Editing a minibinder against a DUF1643 domain-containing protein

The target is a DUF1643 domain-containing protein from Eubacteriales: MDKVKPVNRRLEIRTKSGEYSCRDKNRERLSVYWESDFDGKAVAIGINPSKANDKRSDNTLTKLGRFLDAFGFDEFLMLNIFESYAPHQPDINKKAKTNFEKYKQEFEDAKAIFVVWGVKQNDYLTEKEAVLTLLEEYKNKLFCLQTPSGNKPAHPSRIDYASYKVTSFY

The starting design is an 80-residue minibinder: MKYKVRADKGVKVVGVILTKTKSGKYRFFVWLKDEDGNEPTVFQVTIPEKDASKNRFEFEVKIKDKNGKLIKVNVTIEVE

The two are predicted to dock like this:
């Protein structure tokens, strides 16, 4: 039996549906899928749906998808702590927050849950702690990306495929 | 899909990704950590087509213990 090696595969991401919540300018979810021999579904959890840069959102999805393809996935659901595209709302306490309770079925069905909100430890501690408490029963399938220096959970937008790796979140 | 993954010698299973091909083959990624060890070691195995009807798989793997020595660990995977 071999260790997992980084796989540099050509990735074809075909985003067929951006199913978006229409509540208060919020984008709640995005399903991303591609052609694969595997039938594996993941959930990913970030901080914000990017409103400031659509290219940044595409880059994040592409990089995450390439990692997931190497681990036998063909789809992921992108969730975020905040639903809001409220770029002019400076008060974090007024941003709409995702109700992660409504995604319990998706967490149960997912083969893995990827925490991808970035390595900064001090950002949004209350919100991060709340979602991790809800996910405690799934801790065996919580994963993240790790930087070459060992920092986790990394955000996908800055990945170097040669040096980053998938690892357990805990 | 439900599964149980166990390792012997006091080694902890700290993560499992189990996916299935459209033809029904299982692919396992298993993160193992010695109780006093540093970082998890990940292993990948794809179950051969001839064994696709089985629900129990056993593998021997090598991981580093707290002293950096390779130890042999048996891993059992049961899929329900």
């Amino acid at each position: 039996m071999d260790k997992v090696k980084p796989v540099n595969r050509r990735l074809e991401i075909r985003t067929k549906s951006g199913e978006y919540s229409c509540r208060d300018k919020n984008r709640e979810r995005l399903s991303v899928y591609w052609e694969s021999d595997f039938d594996g579904k993941a959930v990913a959890i970030g901080i914000n749906p990017s409103k400031a840069n659509d290219k940044r959102s595409d880059n994040t999805l592409t990089k995450l998808g390439r990692f997931l393809d190497a681990f036998g996935f063909d789809e992921f659901l992108m969730l975020n702590i905040f639903e809001s595209y409220a770029p002019h709302q400076p008060d974090i306490n007024k941003k709409a927050k995702t109700n992660f309770e409504k995604y319990k079925q998706e967490f149960e069905d997912a083969k893995a849950i990827f925490v991808v909100w970035g390595v900064k430890q001090n950002d949004y501690l209350t919100e991060k702690e709340a979602v991790l408490t809800l996910l405690e029963e799934y801790k065996n399938k919580l994963f993240c990306l790790q930087t070459p220096s060992g920092n986790k959970p990394a955000h996908p937008s800055r990945i170097d495929y040669a040096s980053y790796k998938v690892t357990s979140f805990y | 899909m439900k599964y149980k993954v166990r390792a012997d010698k006091g080694v902890k299973v700290v993560g499992v990704i189990l996916t299935k091909t459209k033809s029904g083959k299982y692919r396992f990624f298993v993160w193992l950590k010695d109780e006093d060890g540093n970082e998890p070691t990940v292993f990948q195995v794809t179950i051969p087509e001839k064994d696709a009807s089985k629900n129990r798989f056993e593998f021997e793997v090598k991981i580093k213990d707290k002293n950096g020595k390779l130890i042999k660990v048996n891993v059992t995977i049961e899929v329900e």

The site combines an aromatic patch of the target (Phe71, Phe73 and Phe143) with several loops and strands, including the N-terminal loop and a loop where Phe38 sits between Asp37 and Asp39. The binder initially meets it mainly with its second and third strands. All structures and binding outcomes here are computational estimates, and none has been measured. Edits always refer to binder residues.

The first design makes the edit Arg27→Leu, and predicted binding is stronger. On the binder's third strand, Arg27 lies against target Phe38 but brings its positive charge close to target Arg9. Leucine keeps the Phe38 contact without the charge, which probably relieves repulsion. Binder Val16 also gains a backbone hydrogen bond with target Asn140. This becomes the best design so far.

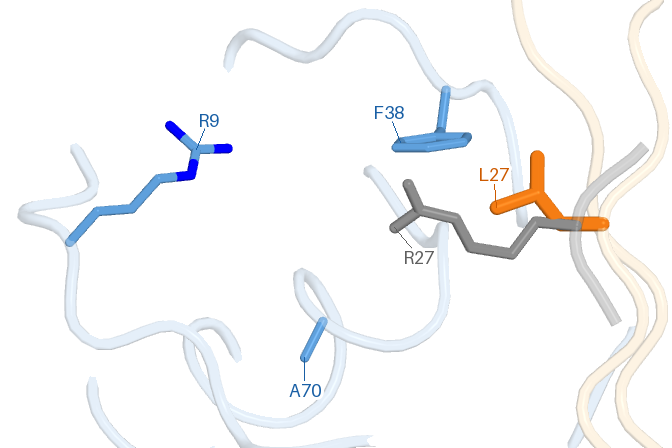
Arg27→Leu near target Arg9, Phe38 and Ala70, with the old side chain in gray, the new one in orange and target residues in blue. Each close-up shows one of several predicted models, with close polar atoms joined by dashes; the text follows the consensus of the predictions, so the two can differ.

Combining Thr19→Leu, Phe29→Leu and Glu39→Gln makes predicted binding much weaker, and no reliable placement emerges. In the best design so far, Thr19 hydrogen-bonds to the backbone of target Phe71, Phe29 rests against target Val4 and Phe71, and Glu39 hydrogen-bonds to target Gln146. The edits remove a hydroxyl, an aromatic ring and a negative charge together, so any of them could be responsible.

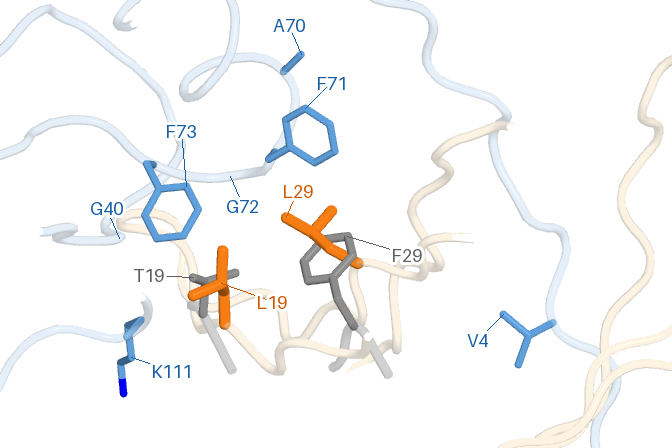
Thr19→Leu and Phe29→Leu with target Val4, Phe71, Gly72 and Phe73.

With Ile17→Asn, Thr21→Arg and Phe29→Trp, predicted binding falls sharply and the binder's position is uncertain. Ile17, on the second strand, nestles among target Phe71, Phe73, Ala112 and Phe143, a greasy setting likely to disfavor asparagine. The other edits add bulk where Thr21 meets target Phe38 and Phe29 meets target Phe71, and may also contribute.

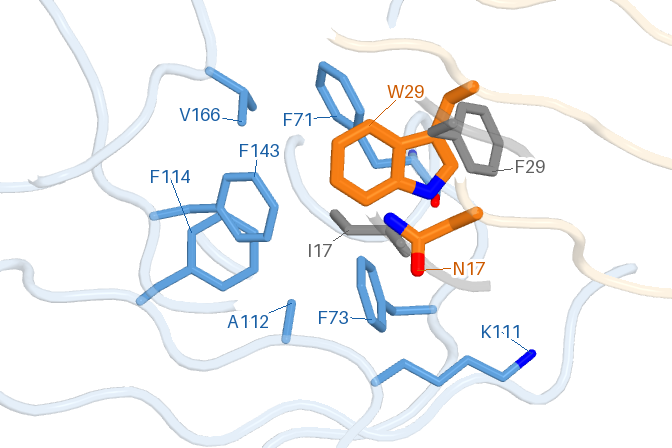
Phe29→Trp and Ile17→Asn with target Phe71, Phe73, Ala112 and Phe143.

The next design carries Lys9→Asn, Thr21→Asn and Ala52→Leu, and its predicted binding is stronger. Thr21 touches only target Phe38, whereas Asn21 also reaches target Asp37 and hydrogen-bonds to it, as an amide is well suited to do. Binder positions 9 and 52 make no consistent contact before or after, so Asn21 is the likeliest contributor, though it is not tested alone.

The binder also settles differently. Its Phe59 replaces Phe29 against target Val4, and its Lys22 loses a hydrogen bond to target Ser36 and its packing against Asp37. All three edits join Leu27 in the best design so far.

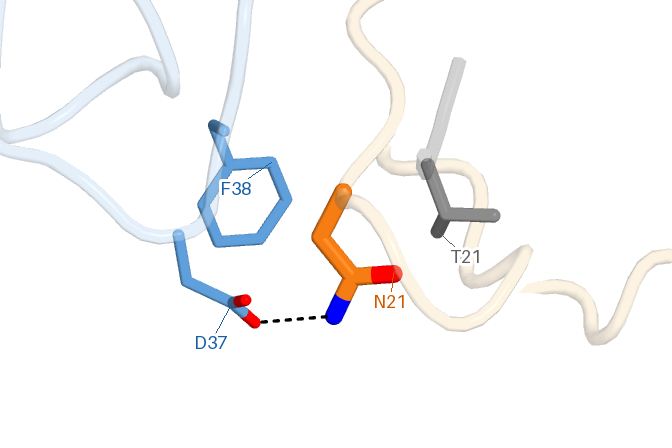
Thr21→Asn beside target Asp37 and Phe38.

Predicted binding is far weaker after Val16→Leu, Leu27→Glu and Phe59→Met, with no dependable model of the complex. The edits alter the residue whose backbone pairs with target Asn140, and those touching target Phe38 and Val4. Glutamate may be a poor replacement for leucine against an aromatic ring flanked by aspartates, but its effect cannot be separated from the others.

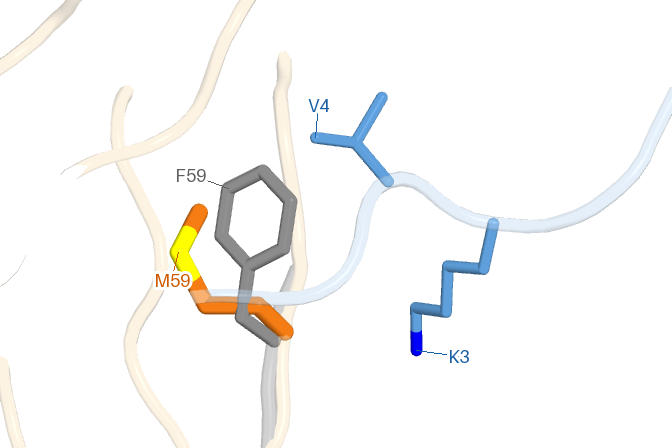
Phe59→Met near target Lys3 and Val4, with the variant laid onto the earlier design's pose.

The single edit Lys33→Leu weakens predicted binding. Lys33, on the third strand, only grazes target Tyr170, and leucine finds no lasting partner. The binder moves, gaining some contacts with target Val4 and Lys165 but losing those from its Ile17 to Phe71, its Glu39 to Gln146 and its Phe59 to Val4. The cost may lie in this rearrangement, which the faint original contact does not explain.

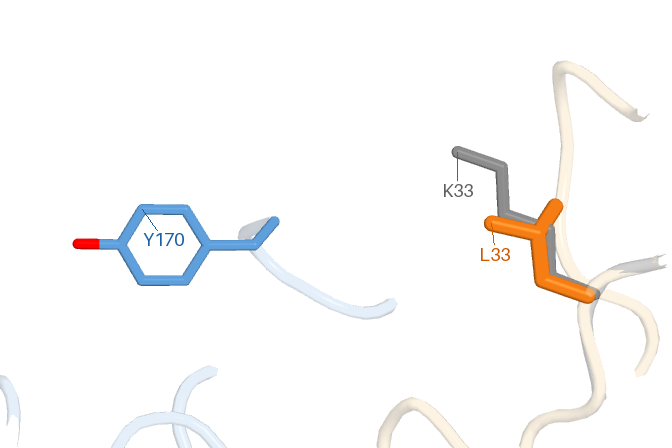
Lys33→Leu beside target Tyr170.

Pro40→Ala, Gln44→Glu and Glu58→Lys together give weaker predicted binding. Pro40 lightly brushes target Lys165, Thr167 and Ser168, and Gln44, on the fourth strand, shares a backbone hydrogen bond with target Val7. Neither replacement keeps these contacts, while position 58 has no regular partner either way. Binder Glu39 also loses its bond to target Gln146, and binder Lys33 comes near the like charge of target Lys152. Several small penalties may be adding up.

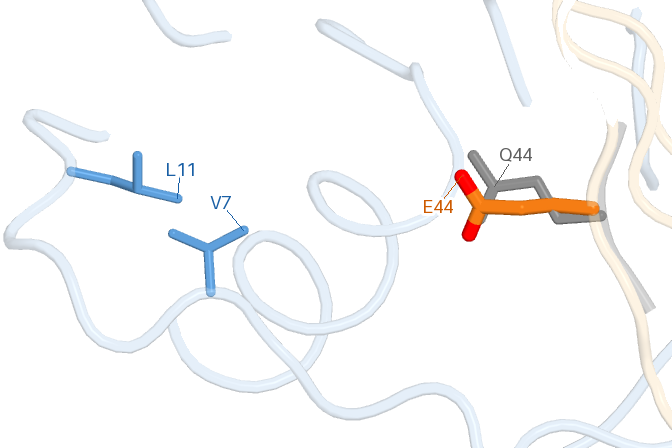
Gln44→Glu with target Val7 and Leu11.

A design with Ile17→Phe, Val42→Gly and Glu60→Thr has much weaker predicted binding. Phe17 touches the same target residues as isoleucine, while Gly42 and Thr60 give up light contacts with the target's N-terminal loop. Elsewhere, binder Asn21 loses its hydrogen bond to target Asp37, and binder Trp31 leaves target Phe71. The larger ring might crowd the aromatic patch, or glycine might loosen the fourth strand, but the contacts do not settle which.

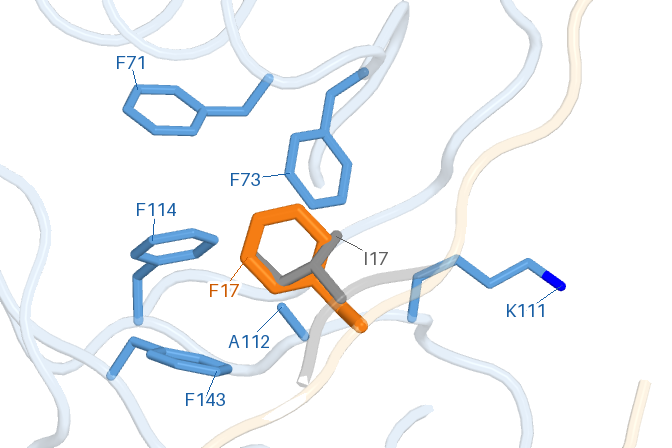
Ile17→Phe among target Phe71, Phe73, Ala112 and Phe143.

Asn38→Lys leaves predicted binding about the same. This binder loop position does not consistently engage the target with either side chain, so the added charge presumably has little to act on. The edit is not carried forward.

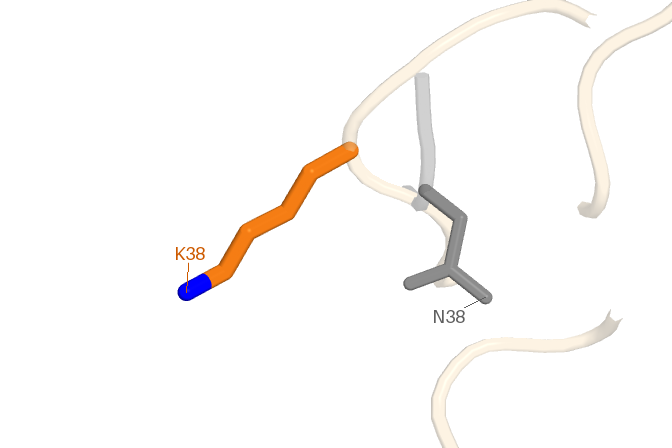
Asn38→Lys, with no target residue close enough to be drawn.

When Val13→Asn, Val14→Tyr and Val42→Gln are combined, predicted binding drops steeply and the binder cannot be placed with confidence. Val13 skims target Asn140, Val14 lies against target Ser168, and Val42 sits at the edge of the target stretch from Val7 to Leu11. Valine favors strands, so replacing all three may disturb the binder's sheet as well as its fit.

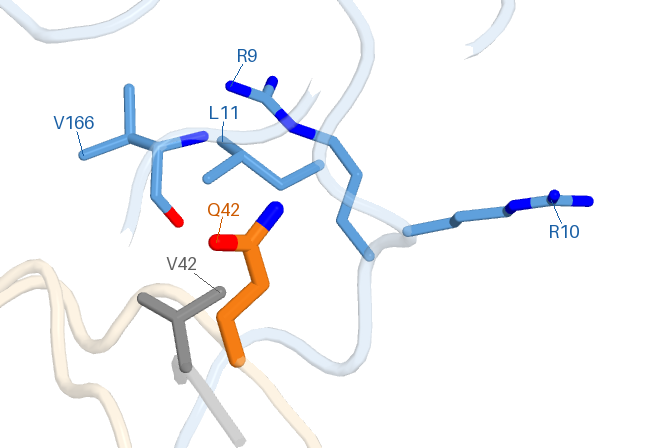
Val42→Gln near target Arg9, Arg10, Leu11 and Val166.

On its own, Gln44→Ile results in weaker predicted binding. Isoleucine gains a hydrophobic contact with target Val4, but the backbone hydrogen bond to target Val7 disappears. The binder slides, restoring its Lys22 contacts with target Ser36 and Asp37 and putting its Phe29 against Val4 in place of Phe59. The backbone bond also vanishes in the Glu44 design, suggesting that this side chain influences how the two backbones line up.

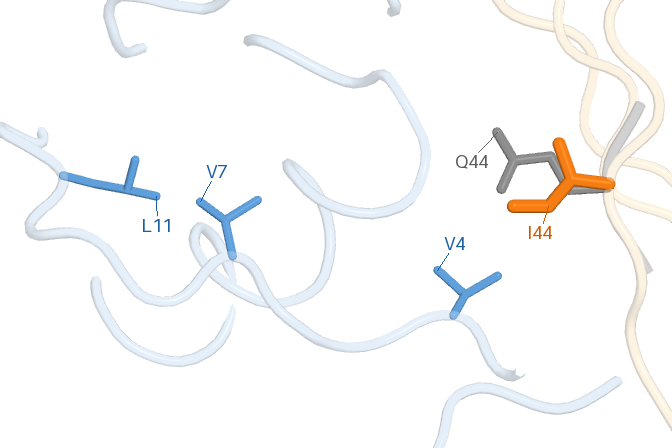
Gln44→Ile with target Val4, Val7 and Leu11.

The edits Leu27→Met, Gln44→Val and Val45→Glu make predicted binding far weaker, leaving the arrangement of the complex unresolved. Leu27 normally meets target Phe38, while Gln44 and Val45 hold target Val7 and Val4. Methionine is a fairly conservative substitute, so the likelier problems are another branched side chain at 44 and a charge at the hydrophobic contact made by 45, though neither is isolated.

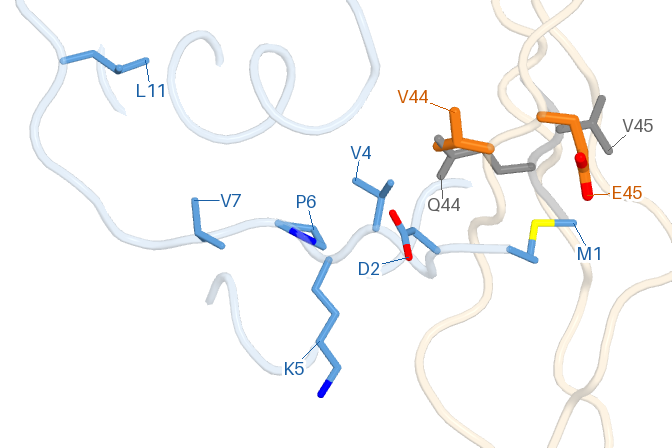
Gln44→Val and Val45→Glu along target Val4, Lys5, Pro6 and Val7.

For Val16→Gly, Leu18→Arg and Phe43→Met, predicted binding is much weaker and no trustworthy docking is found. Glycine could loosen the strand where Val16 pairs with target Asn140. Arginine adds a positive charge where Leu18 brushes target Lys111, and methionine removes the ring that rests on target Pro6. Each is a plausible cause.

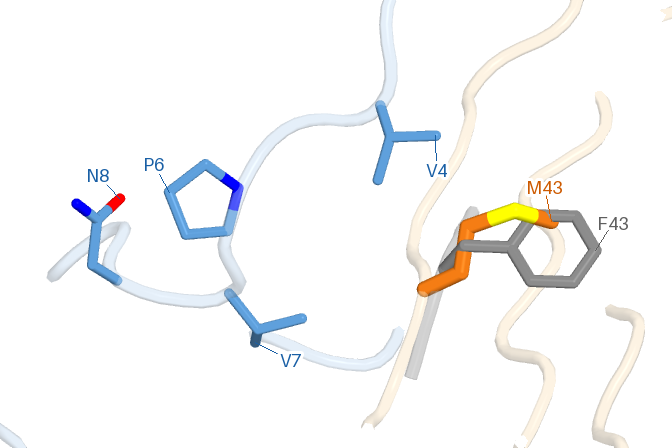
Phe43→Met near target Val4, Pro6, Val7 and Asn8.

After Leu18→Gln, predicted binding is essentially unchanged. Glutamine turns a glancing contact with target Lys111 into a hydrogen bond, but such a bond may do little more than replace those both groups would make with water. The best design so far keeps Leu18.

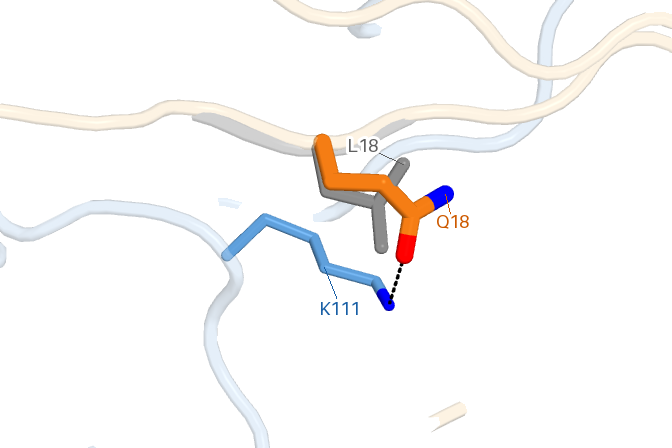
Leu18→Gln beside target Lys111.

Predicted binding weakens with Phe29→Val, Val42→Ile and Leu70→Ala. Phe29 spans target Leu11 and Phe71, whereas the smaller valine reaches only Phe71. Ile42 picks up target Val4, and position 70 has no regular target contact in either form. The binder repositions, separating its Glu39 from target Gln146 and its Phe59 from Val4. Reduced coverage at position 29 is one possible reason for the loss.

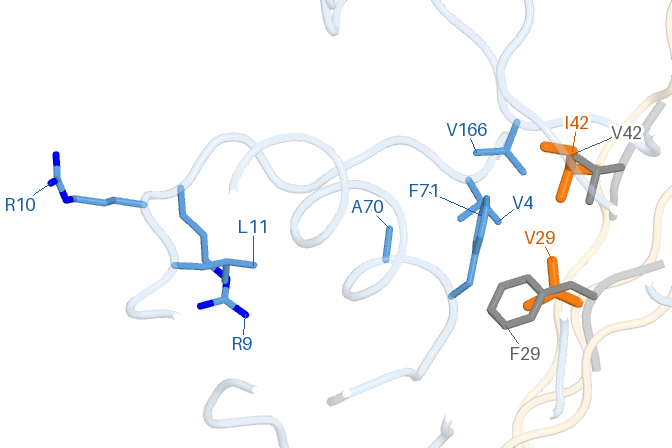
Val42→Ile and Phe29→Val with target Val4, Leu11 and Phe71.

A design combining Lys20→Arg, Phe29→Tyr and Phe43→Lys shows weaker predicted binding. Arg20 preserves the backbone bond with target Asp39. Tyr29 keeps target Phe71, trades Leu11 for Val4 and hydrogen-bonds to the backbone of Ala70. Lys43 abandons target Pro6 and only skims Met1 and Asp2. As the binder moves, its Lys22 and Val42 gain contacts, but its Ile17 leaves target Phe71 and its Asn21 leaves target Asp37. These losses appear to outweigh the gains.

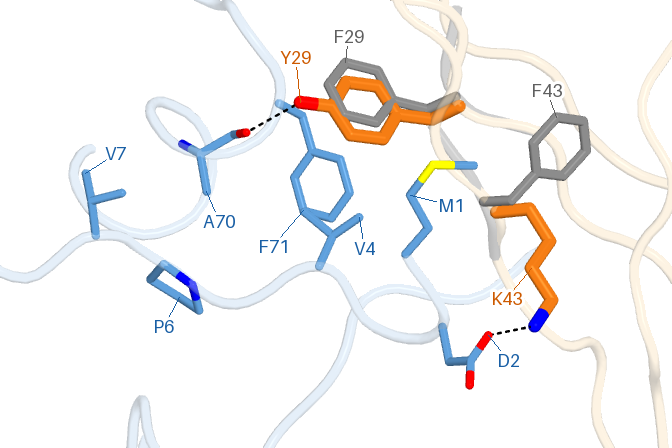
Phe29→Tyr and Phe43→Lys with target Val4, Pro6, Ala70 and Phe71.

The best design overall carries Lys9→Asn, Thr21→Asn, Arg27→Leu and Ala52→Leu. Its predicted binding is much stronger than that of the starting design, and its interface is modelled with confidence.

Final sequence: MKYKVRADNGVKVVGVILTKNKSGKYLFFVWLKDEDGNEPTVFQVTIPEKDLSKNRFEFEVKIKDKNGKLIKVNVTIEVE

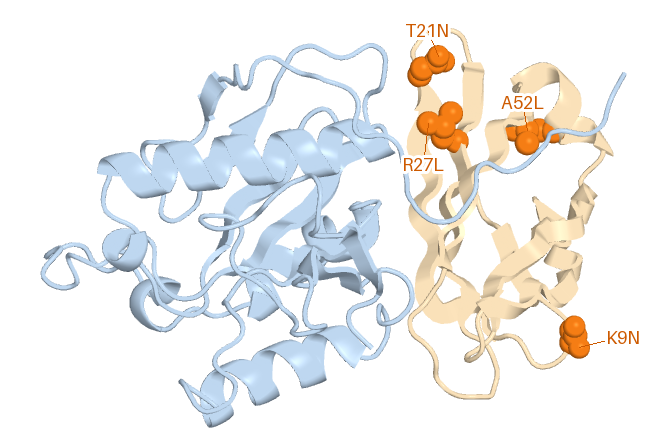
The whole final complex, with the target in pale blue, the binder in pale orange and side chains that differ from the start as orange spheres.

Against this target, the predictions favor a hydrophobic center, with binder Ile17, Phe29 and Trp31 covering the patch around target Phe71, Phe73 and Phe143. Beside target Phe38 and Arg9, they favor uncharged leucine over arginine at binder position 27, the only gain traced to a single edit. Around the center, the best model uses polar side chains with specific partners: binder Thr19 with the backbone of target Phe71, Asn21 with target Asp37, and Glu39 with target Gln146 and Lys165.

Backbone hydrogen bonds link binder positions 16, 20, 22 and 44 to target Asn140, Asp39, Asp37 and Val7, respectively. Nonpolar binder residues Phe43, Val45, Phe59 and Val61 cover target Val4 and Pro6.

The predictions argue against replacing binder Lys33 with leucine or Gln44 with isoleucine. Less firmly, because the edits come in groups, they discourage glycine in the contacting strands, polar or charged residues at hydrophobic contacts, and resizing positions 17 and 29. Gln18 and Lys38 are tolerated in the binder but bring no predicted gain, so an added hydrogen bond or charge is not enough by itself.